Designing an antibody Fv against a Roseobacter DUF3223 protein

The target is a DUF3223 domain-containing protein from Roseobacter sp., possibly a single domain of the full protein.

Target sequence: MARKIPVTVGGIEYESKKDAIEHFKKMLNRYDIGDRVSAGDQAELHELVKRHPEAEARIGTGVESFSVRDGDFGTQCFSITRLDGTTQNFSFRACI

The site centers on the target loop from Tyr31 to Ser38, which carries the acidic Asp32 and Asp35. Neighboring helices contribute Lys26, Asn29, Arg30, Asp41 and Glu44, and a stretch of strand and loop from Asp70 to Gln76 completes the surface.

Starting heavy and light variable domains: VH: DVQLQESGPSLVKPSQTLSLTCSVTGDSISRRSWSWIRKFPGNRLEYMGFVRYRDYTFYNPSLKSRISITRDTSKNQYYLDLNSVTTEDTATYYCANRNLDYWGQGTLVTVSA VL: DIVLTQSPATLSVTPGNSVSLSCRASQSVHDQLHWYQQKSHESPRLLIKYANTLESGIPSRFSGSGSGTDFTLSINSVETEDFGMYFCQQNDDLPYTFGGGTKLEIK

Predicted complex (target, then binder):
Amino acid sequence: MARKIPVTVGGIEYESKKDAIEHFKKMLNRYDIGDRVSAGDQAELHELVKRHPEAEARIGTGVESFSVRDGDFGTQCFSITRLDGTTQNFSFRACI
Amino acid sequence: DVQLQESGPSLVKPSQTLSLTCSVTGDSISRRSWSWIRKFPGNRLEYMGFVRYRDYTFYNPSLKSRISITRDTSKNQYYLDLNSVTTEDTATYYCANRNLDYWGQGTLVTVSA
Amino acid sequence: DIVLTQSPATLSVTPGNSVSLSCRASQSVHDQLHWYQQKSHESPRLLIKYANTLESGIPSRFSGSGSGTDFTLSINSVETEDFGMYFCQQNDDLPYTFGGGTKLEIK
Repeated sequence: MARKIPVTVGGIEYESKKDAIEHFKKMLNRYDIGDRVSAGDQAELHELVKRHPEAEARIGTGVESFSVRDGDFGTQCFSITRLDGTTQNFSFRACI
Repeated sequence: DVQLQESGPSLVKPSQTLSLTCSVTGDSISRRSWSWIRKFPGNRLEYMGFVRYRDYTFYNPSLKSRISITRDTSKNQYYLDLNSVTTEDTATYYCANRNLDYWGQGTLVTVSA
Repeated sequence: DIVLTQSPATLSVTPGNSVSLSCRASQSVHDQLHWYQQKSHESPRLLIKYANTLESGIPSRFSGSGSGTDFTLSINSVETEDFGMYFCQQNDDLPYTFGGGTKLEIK
């Protein structure tokens, strides 16, 4: 029997991995390519990115901001702008 | 900065197709999303839809299958086609980017016999 | 569709006084709520984005507050150029929607 496995990101609990994925997919799709995300969404993404298996490498010199950029095959992807001005895409799915 | 300008007919007969062009200057349309919005008499605003990179579209369900939004990146233009219009489609039509921070001047289209 | 309800429909004010305009969403729109001014024969002009961020070039007498479902646009010391229509708009979910507007007029 499959059962739901809760996912907690920061202080927010999702009843399942599917629920967390749908939340961040909806968040990603609020924006157009090149947009900086809102202050509220950035706070959530700060907590999300820490869960990435390669979080240290993705964050690098530190997070200045989050934005939406080109993803693979014409999709959209969250991106970190680091303190040194470099950018780094990351998969929200990999963080869940 | 980005500027948008609507062009097209100001009068369309019922049952015809309303066709408008938005000309964009100051940026390329190829990688972002571009919208159509209309304002009815009585100050009601309706978001109609957008076209984006790789010609993906969103259309407001209120317009059902009457709406088409297309683009020509070589001309830096995008287009609205609204089929089978009635007098209820009389409105001022605006083009805008998806985030609605750059708007055209608007063009009044009257649907009348 | 997310319904945005603006109140009051009309607000009469003497220049120099301060006003607040309300926008209430039928469900949470998080911080994805924006405010526009539209004067007669003009296109809408963005004033406030993401509930509380003043757009570049907009006078500091404009401010926004709120989150979730209840939002407020404030104008401190209204000037004669401020009269016109004000709309809230959400982009939390498609289709994007607008409020019915508040007309700000001279008392």

Binder residues are marked heavy or light, and numbering is sequential along each chain. Every structure and binding outcome here comes from computation rather than measurement. Each step alters the parent sequence, meaning the best design so far.

Step 1. Problem: Are heavy Ser33Lys, heavy Arg52Gln and light Asp31Tyr together a predicted gain, loss or wash? Solution: A large loss. In the parent sequence, heavy Ser33 hydrogen-bonds to target Asp32, heavy Arg52 to target Gln76, and light Asp31 to target Ser38 and the Gly40 backbone. The variant cannot be placed reliably on the target, and no single substitution can be blamed.

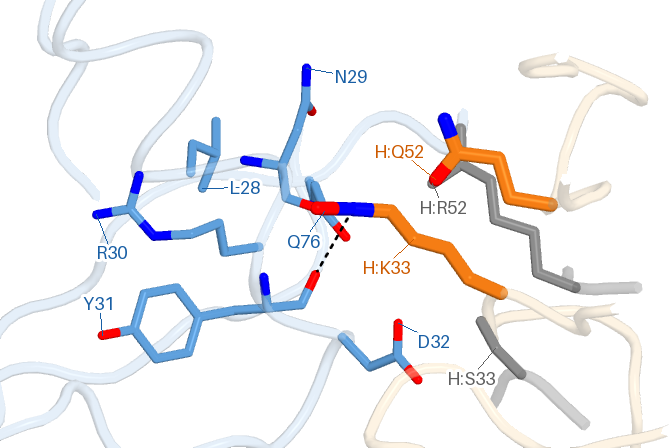
Heavy Ser33Lys and Arg52Gln, with old side chains gray, new ones orange, and target residues including Asp32 and Gln76 blue. The close-ups each come from a single predicted structure, whose polar contacts are dashed; the text follows the consensus of the predictions, so the two can differ.

Step 2. Problem: Is heavy Asn99Lys, in CDR-H3, predicted to improve on the parent sequence? Solution: No, it is a long way backward. Asparagine hydrogen-bonds to target Asp35, whereas lysine yields no trustworthy complex. A positive charge looks attractive beside an aspartate, but the longer side chain may not fit.

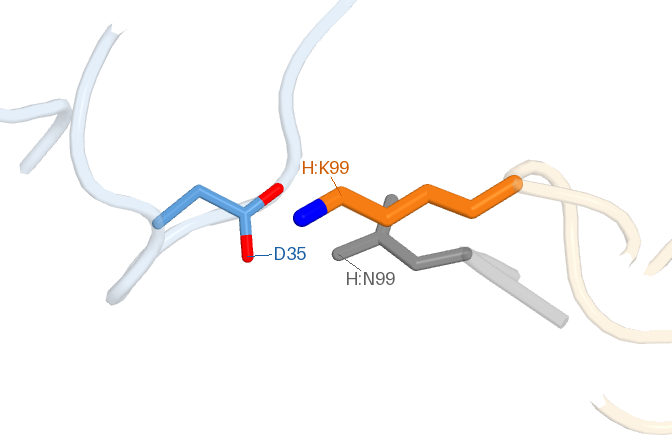
Heavy Asn99Lys beside target Asp35.

Step 3. Problem: Would dropping heavy Asn99Thr mean missing a better binder? Solution: No, predicted binding declines sharply. Again the binding arrangement is uncertain. Threonine is small and polar, but it branches near the backbone and may not reach target Asp35 as the asparagine amide does.

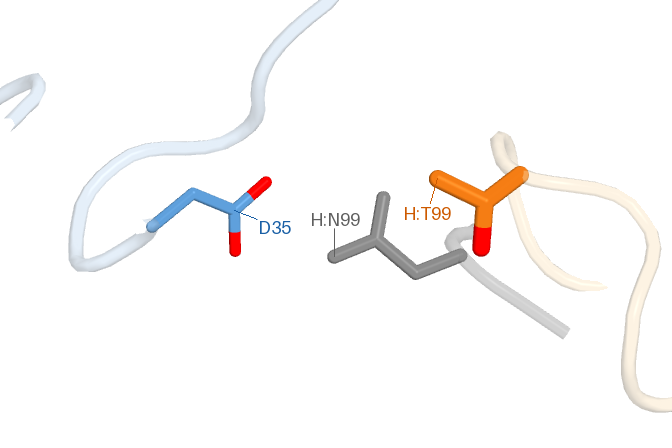
Heavy Asn99Thr beside target Asp35.

Step 4. Problem: A quick check on light Asp92Tyr, in CDR-L3: predicted gain, loss or wash? Solution: A gain, and it is carried forward. Aspartate forms salt bridges with target Lys26 and Arg30. Tyrosine instead rests against that arginine, while neighboring light Asp93 takes up a bridge to the lysine. Aromatic rings pair well with arginine, so the binder probably gains packing while keeping a useful charge pair.

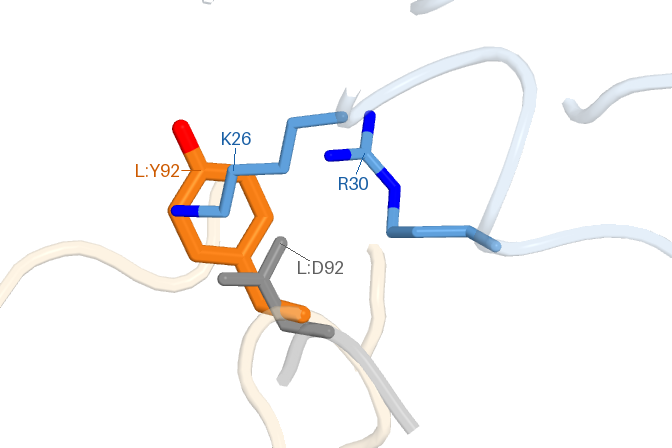
Light Asp92Tyr with target Lys26 and Arg30.

Step 5. Problem: Is heavy Tyr53Asn, in CDR-H2, expected to be an improvement? Solution: No, it is roughly equal, and the parent sequence stays. Tyrosine lies against target Gly74, while asparagine makes no lasting contact. The ring therefore seems to contribute little.

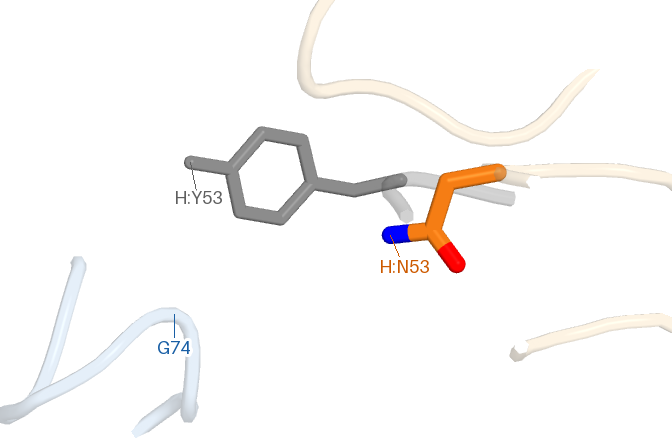
Heavy Tyr53Asn near target Gly74.

Step 6. Problem: Would leaving out light Tyr50Leu, in CDR-L2, forfeit a better binder? Solution: No, modelled binding is far worse. Both side chains touch target Ser38, but hydrogen bonds vanish elsewhere: heavy Arg32 to the target Ile33 backbone, heavy Asn99 to target Asp35, and light Asp31 to target Ser38. The tyrosine may help seat both chains against the loop.

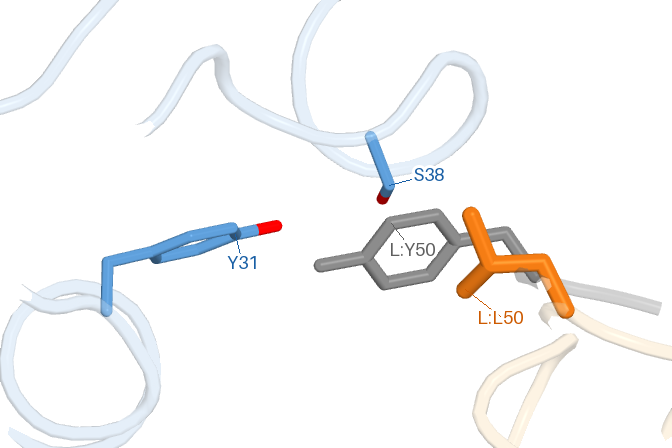
Light Tyr50Leu with target Tyr31 and Ser38.

Step 7. Problem: Is heavy Asn99His a computed gain, loss or wash? Solution: A loss. Histidine keeps the hydrogen bond to target Asp35 and adds packing there and on target Tyr31. Heavy Arg98 also gains contact with target Arg30 and a salt bridge to target Asp32. These added contacts do not explain the decline.

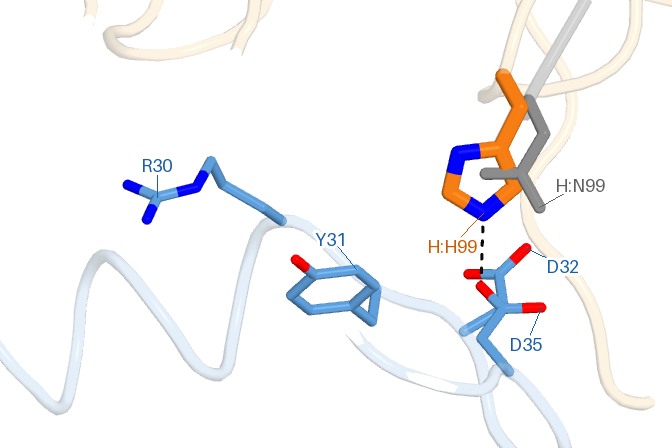
Heavy Asn99His among target Arg30, Tyr31, Asp32 and Asp35.

Step 8. Problem: Does the prediction put light Gln32Met, in CDR-L1, ahead of the parent sequence? Solution: No, it falls behind. Glutamine lies against target Arg30 and hydrogen-bonds to target Tyr31, Ser38 and Asp41. Methionine preserves only the packing, which suggests that this polar patch needs the donor and acceptor groups of an amide.

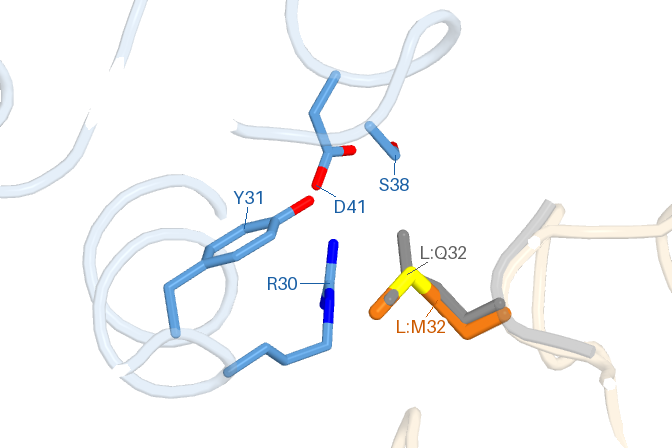
Light Gln32Met with target Arg30, Tyr31, Ser38 and Asp41.

Step 9. Problem: If light Tyr92Glu is set aside, is a better binder missed? Solution: No, predicted binding drops steeply. Glutamate still touches target Arg30 and adds a salt bridge to it, while heavy Arg32 loses its packing against target Asp32. With both aspartate and glutamate trailing tyrosine, an exposed charge pair seems a poor replacement for a ring here.

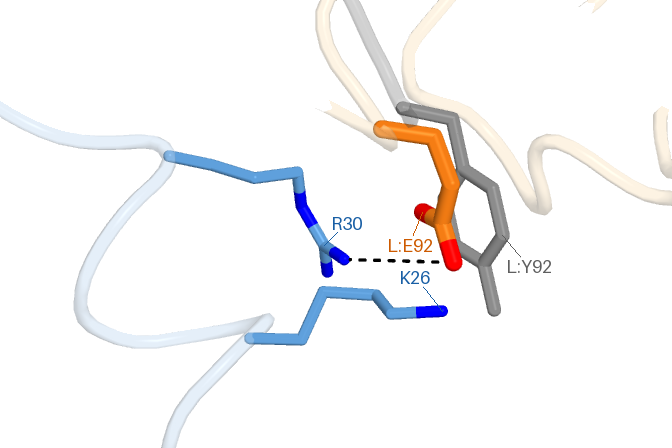
Light Tyr92Glu with target Lys26 and Arg30.

Step 10. Problem: What is predicted for light His30Leu, in CDR-L1: gain, loss or wash? Solution: A loss. Histidine only grazes target Glu44, and leucine only brushes target Arg30 and Asp41. Such faint contacts explain little, though a hydrophobic side chain may be ill suited to these charged surroundings.

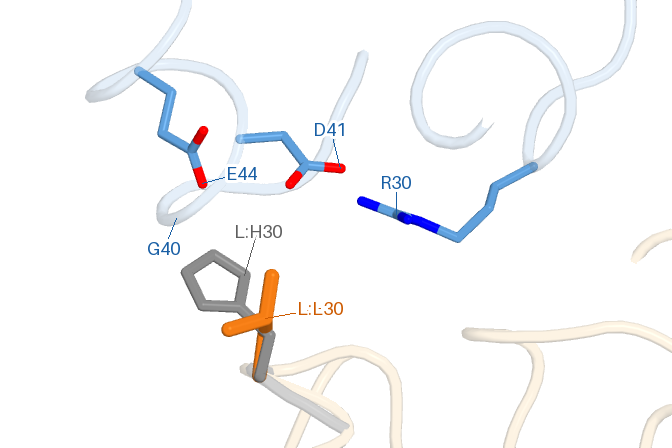
Light His30Leu near target Arg30, Asp41 and Glu44.

Step 11. Problem: Is light Tyr92Phe predicted to outdo the parent sequence? Solution: No, they are about level, so tyrosine stays. Phenylalanine keeps the packing against target Arg30 and also meets target Lys26. The ring, rather than its hydroxyl, appears to be what matters.

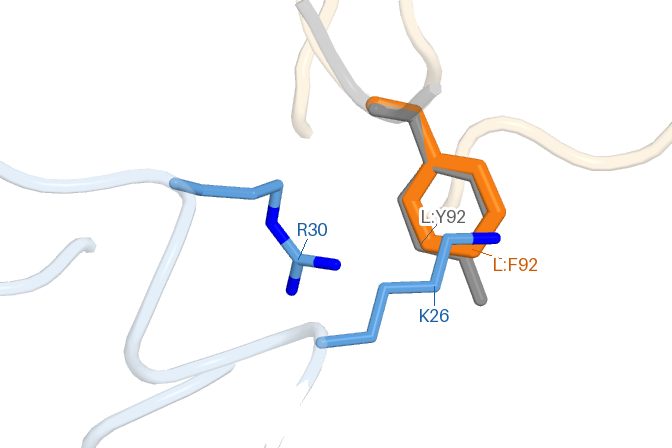
Light Tyr92Phe with target Lys26 and Arg30.

Step 12. Problem: Would discarding the combination of heavy Ser33Gly, heavy Tyr53Asn and light His30Lys mean missing a better binder? Solution: Yes, it is predicted to bind better, and all three are kept. Where histidine hardly reached the target, light Lys30 forms salt bridges with target Asp41 and Glu44, despite the like charge of target Arg30 nearby. Heavy Gly33 gives up serine's side-chain hydrogen bond to target Asp32 but retains the backbone one, and heavy Asn53 just skims target Gly74. Elsewhere, heavy Arg98 gains contacts with target Tyr31 and Asp32, while heavy Arg32 loses those with target Asp32 and Asp35. The lysine bridges are a plausible cause, but no variant isolates them.

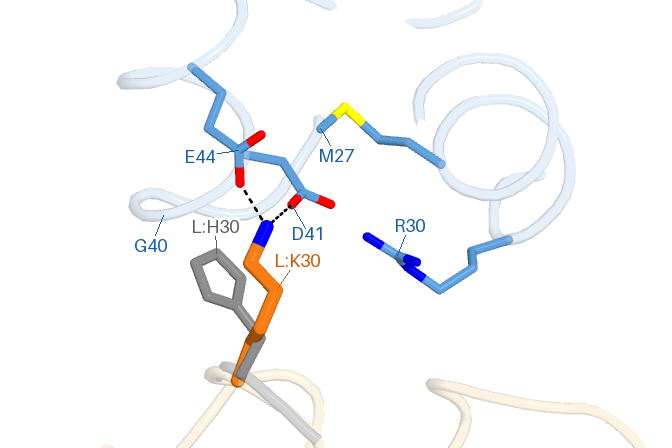
Light His30Lys with target Arg30, Asp41 and Glu44.

Step 13. Problem: A quick check on heavy Tyr56Ile, in CDR-H2: modelled gain, loss or wash? Solution: A gain, and it joins the parent sequence. Tyrosine has marginal contact with target Asn29, and isoleucine has no steady partner. Heavy Arg32 recovers its packing against target Asp32 and its bridge to target Asp35, heavy Arg98 trades packing for a bridge to target Asp32, and light Tyr50 loses touch with target Tyr31. The benefit is probably indirect, perhaps from the heavy loops settling differently.

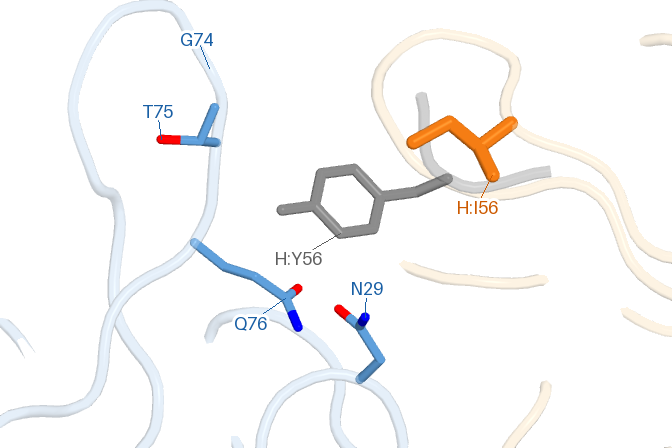
Heavy Tyr56Ile near target Asn29, Gly74 and Gln76.

Step 14. Problem: Is heavy Asn99His expected to improve this newer parent sequence? Solution: No, it is again a setback. Histidine holds the hydrogen bond to target Asp35 and presses against that residue, but light Gln32 loses its bond to target Tyr31. The bulkier ring may fit less comfortably than asparagine in either background.

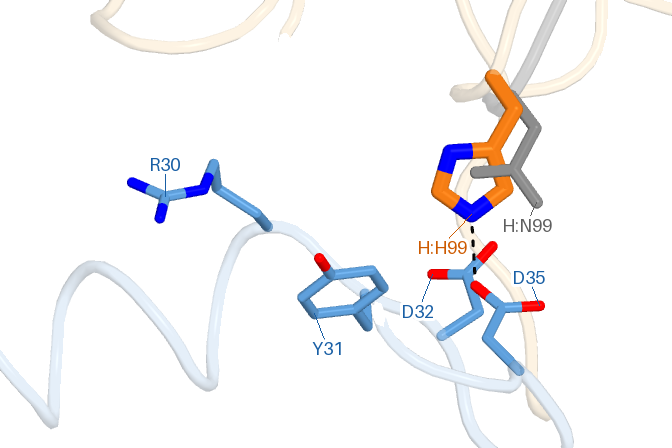
Heavy Asn99His with target Arg30, Tyr31, Asp32 and Asp35.

Step 15. Problem: Would passing over heavy Gly33Glu, in CDR-H1, cost a better binder? Solution: No, computed binding is much poorer. Glycine's backbone hydrogen bond to target Asp32 disappears, and glutamate finds no stable contact. Heavy Arg32 lets go of target Asp32 and Asp35, and heavy Arg52 of target Gln76, although heavy Arg98 adds contacts with target Arg30 and Tyr31. Charge repulsion and crowding beside the acidic loop are likely causes.

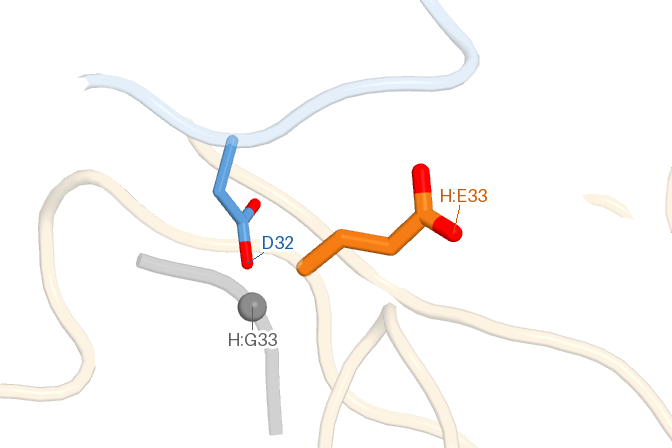
Heavy Gly33Glu beside target Asp32.

Step 16. Problem: Do heavy Arg31Met, Arg52Leu and Arg54Asn add up to a predicted gain, loss or wash? Solution: A large loss. The arginines respectively supply a salt bridge to target Asp70, a hydrogen bond to target Gln76 and packing against target Gly74. Their replacements make glancing contact at most, and the binder shifts, breaking the links from heavy Arg32 to target Asp35 and heavy Asn53 to target Gly74. Removing so much positive charge near target aspartates probably hurts, though the individual effects cannot be separated.

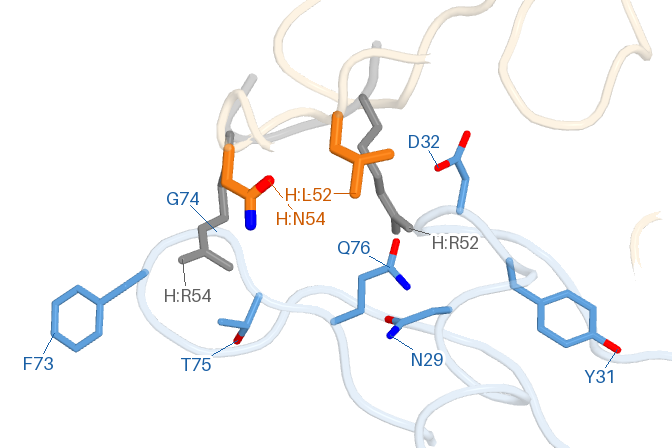
Heavy Arg52Leu and Arg54Asn with target residues including Asp32, Gly74 and Gln76.

Step 17. Problem: Are heavy Arg31Ile, Gly33Thr and Asn99Asp jointly predicted to be an improvement? Solution: No, they fall far behind. The original residues engage target Asp70, Asp32 and Asp35 respectively, and the variant gives no dependable structure of the complex. Lost positive charge, added bulk and an acid facing an acid could each contribute.

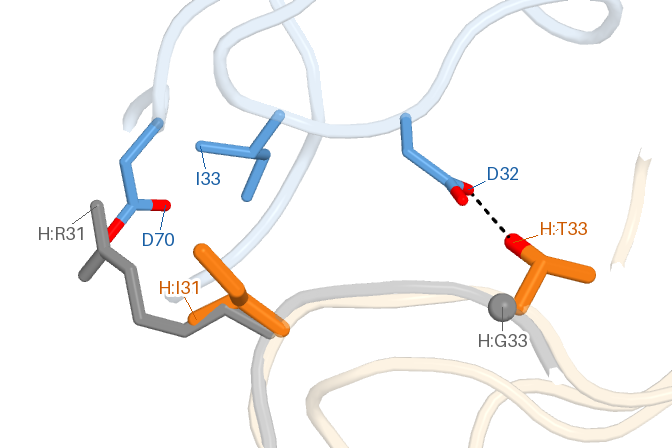
Heavy Arg31Ile and Gly33Thr with target Asp32, Ile33 and Asp70.

Step 18. Problem: Would omitting heavy Arg31Gly, in CDR-H1, mean overlooking a better binder? Solution: No, predicted binding declines. The salt bridge to target Asp70 is gone, and glycine scarcely reaches target Ile33. Heavy Arg52 also loses its bond to target Gln76, while light Tyr50 regains contact with target Tyr31. Arginine's reach and charge seem to secure this edge of the site.

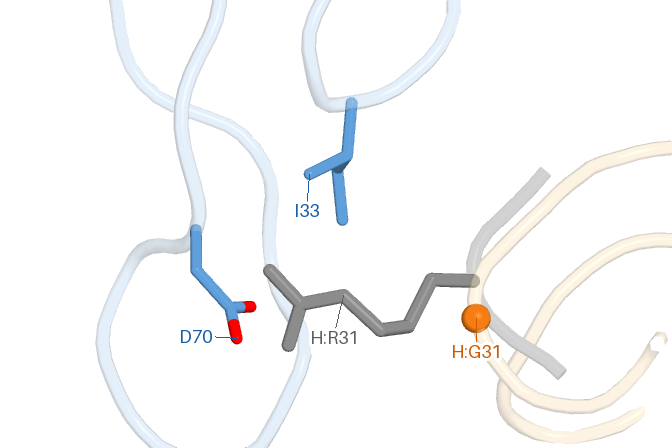
Heavy Arg31Gly with target Ile33 and Asp70.

The best design overall comes from step 13. It carries heavy Ser33Gly, Tyr53Asn and Tyr56Ile with light His30Lys and Asp92Tyr. It is predicted to bind far better than the starting design, and its modelled interface is a confident one.

Final sequences: VH: DVQLQESGPSLVKPSQTLSLTCSVTGDSISRRGWSWIRKFPGNRLEYMGFVRNRDITFYNPSLKSRISITRDTSKNQYYLDLNSVTTEDTATYYCANRNLDYWGQGTLVTVSA VL: DIVLTQSPATLSVTPGNSVSLSCRASQSVKDQLHWYQQKSHESPRLLIKYANTLESGIPSRFSGSGSGTDFTLSINSVETEDFGMYFCQQNYDLPYTFGGGTKLEIK

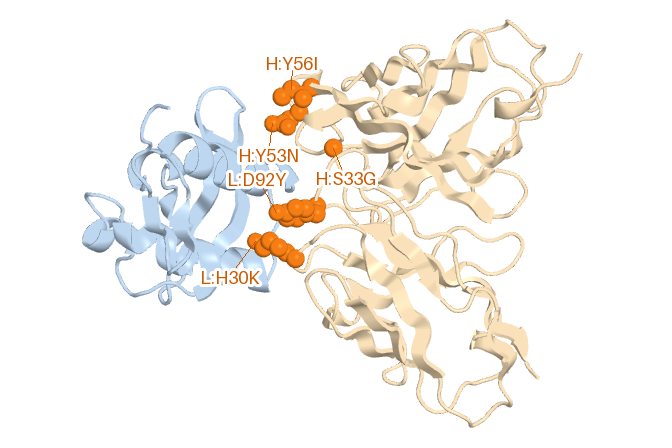
The whole final complex, with the target pale blue, the binder pale orange, and side chains that differ from the start as orange spheres.

On the heavy chain, the predictions favor arginines facing the target's acids: heavy Arg31 with target Asp70, heavy Arg32 with target Asp35, and heavy Arg98 with target Asp32. Heavy Arg52 and Arg54 cover target Gln76 and Gly74, though neither is tested alone. Heavy position 33 appears to need a small residue whose backbone can reach target Asp32, and asparagine outperforms every alternative tried at heavy position 99. The rings at heavy positions 53 and 56 are dispensable.

On the light chain, the predictions favor an aromatic ring at position 92 against target Arg30, with light Asp93 pairing with target Lys26. They also favor the amide of light Gln32 and the ring of light Tyr50 near target Ser38. Light Lys30 suits target Asp41 and Glu44, with support only from a combined change. The choices to avoid are acids at heavy 33 or light 92, aliphatic replacements at light 30, 32 or 50, and removal of heavy Arg31.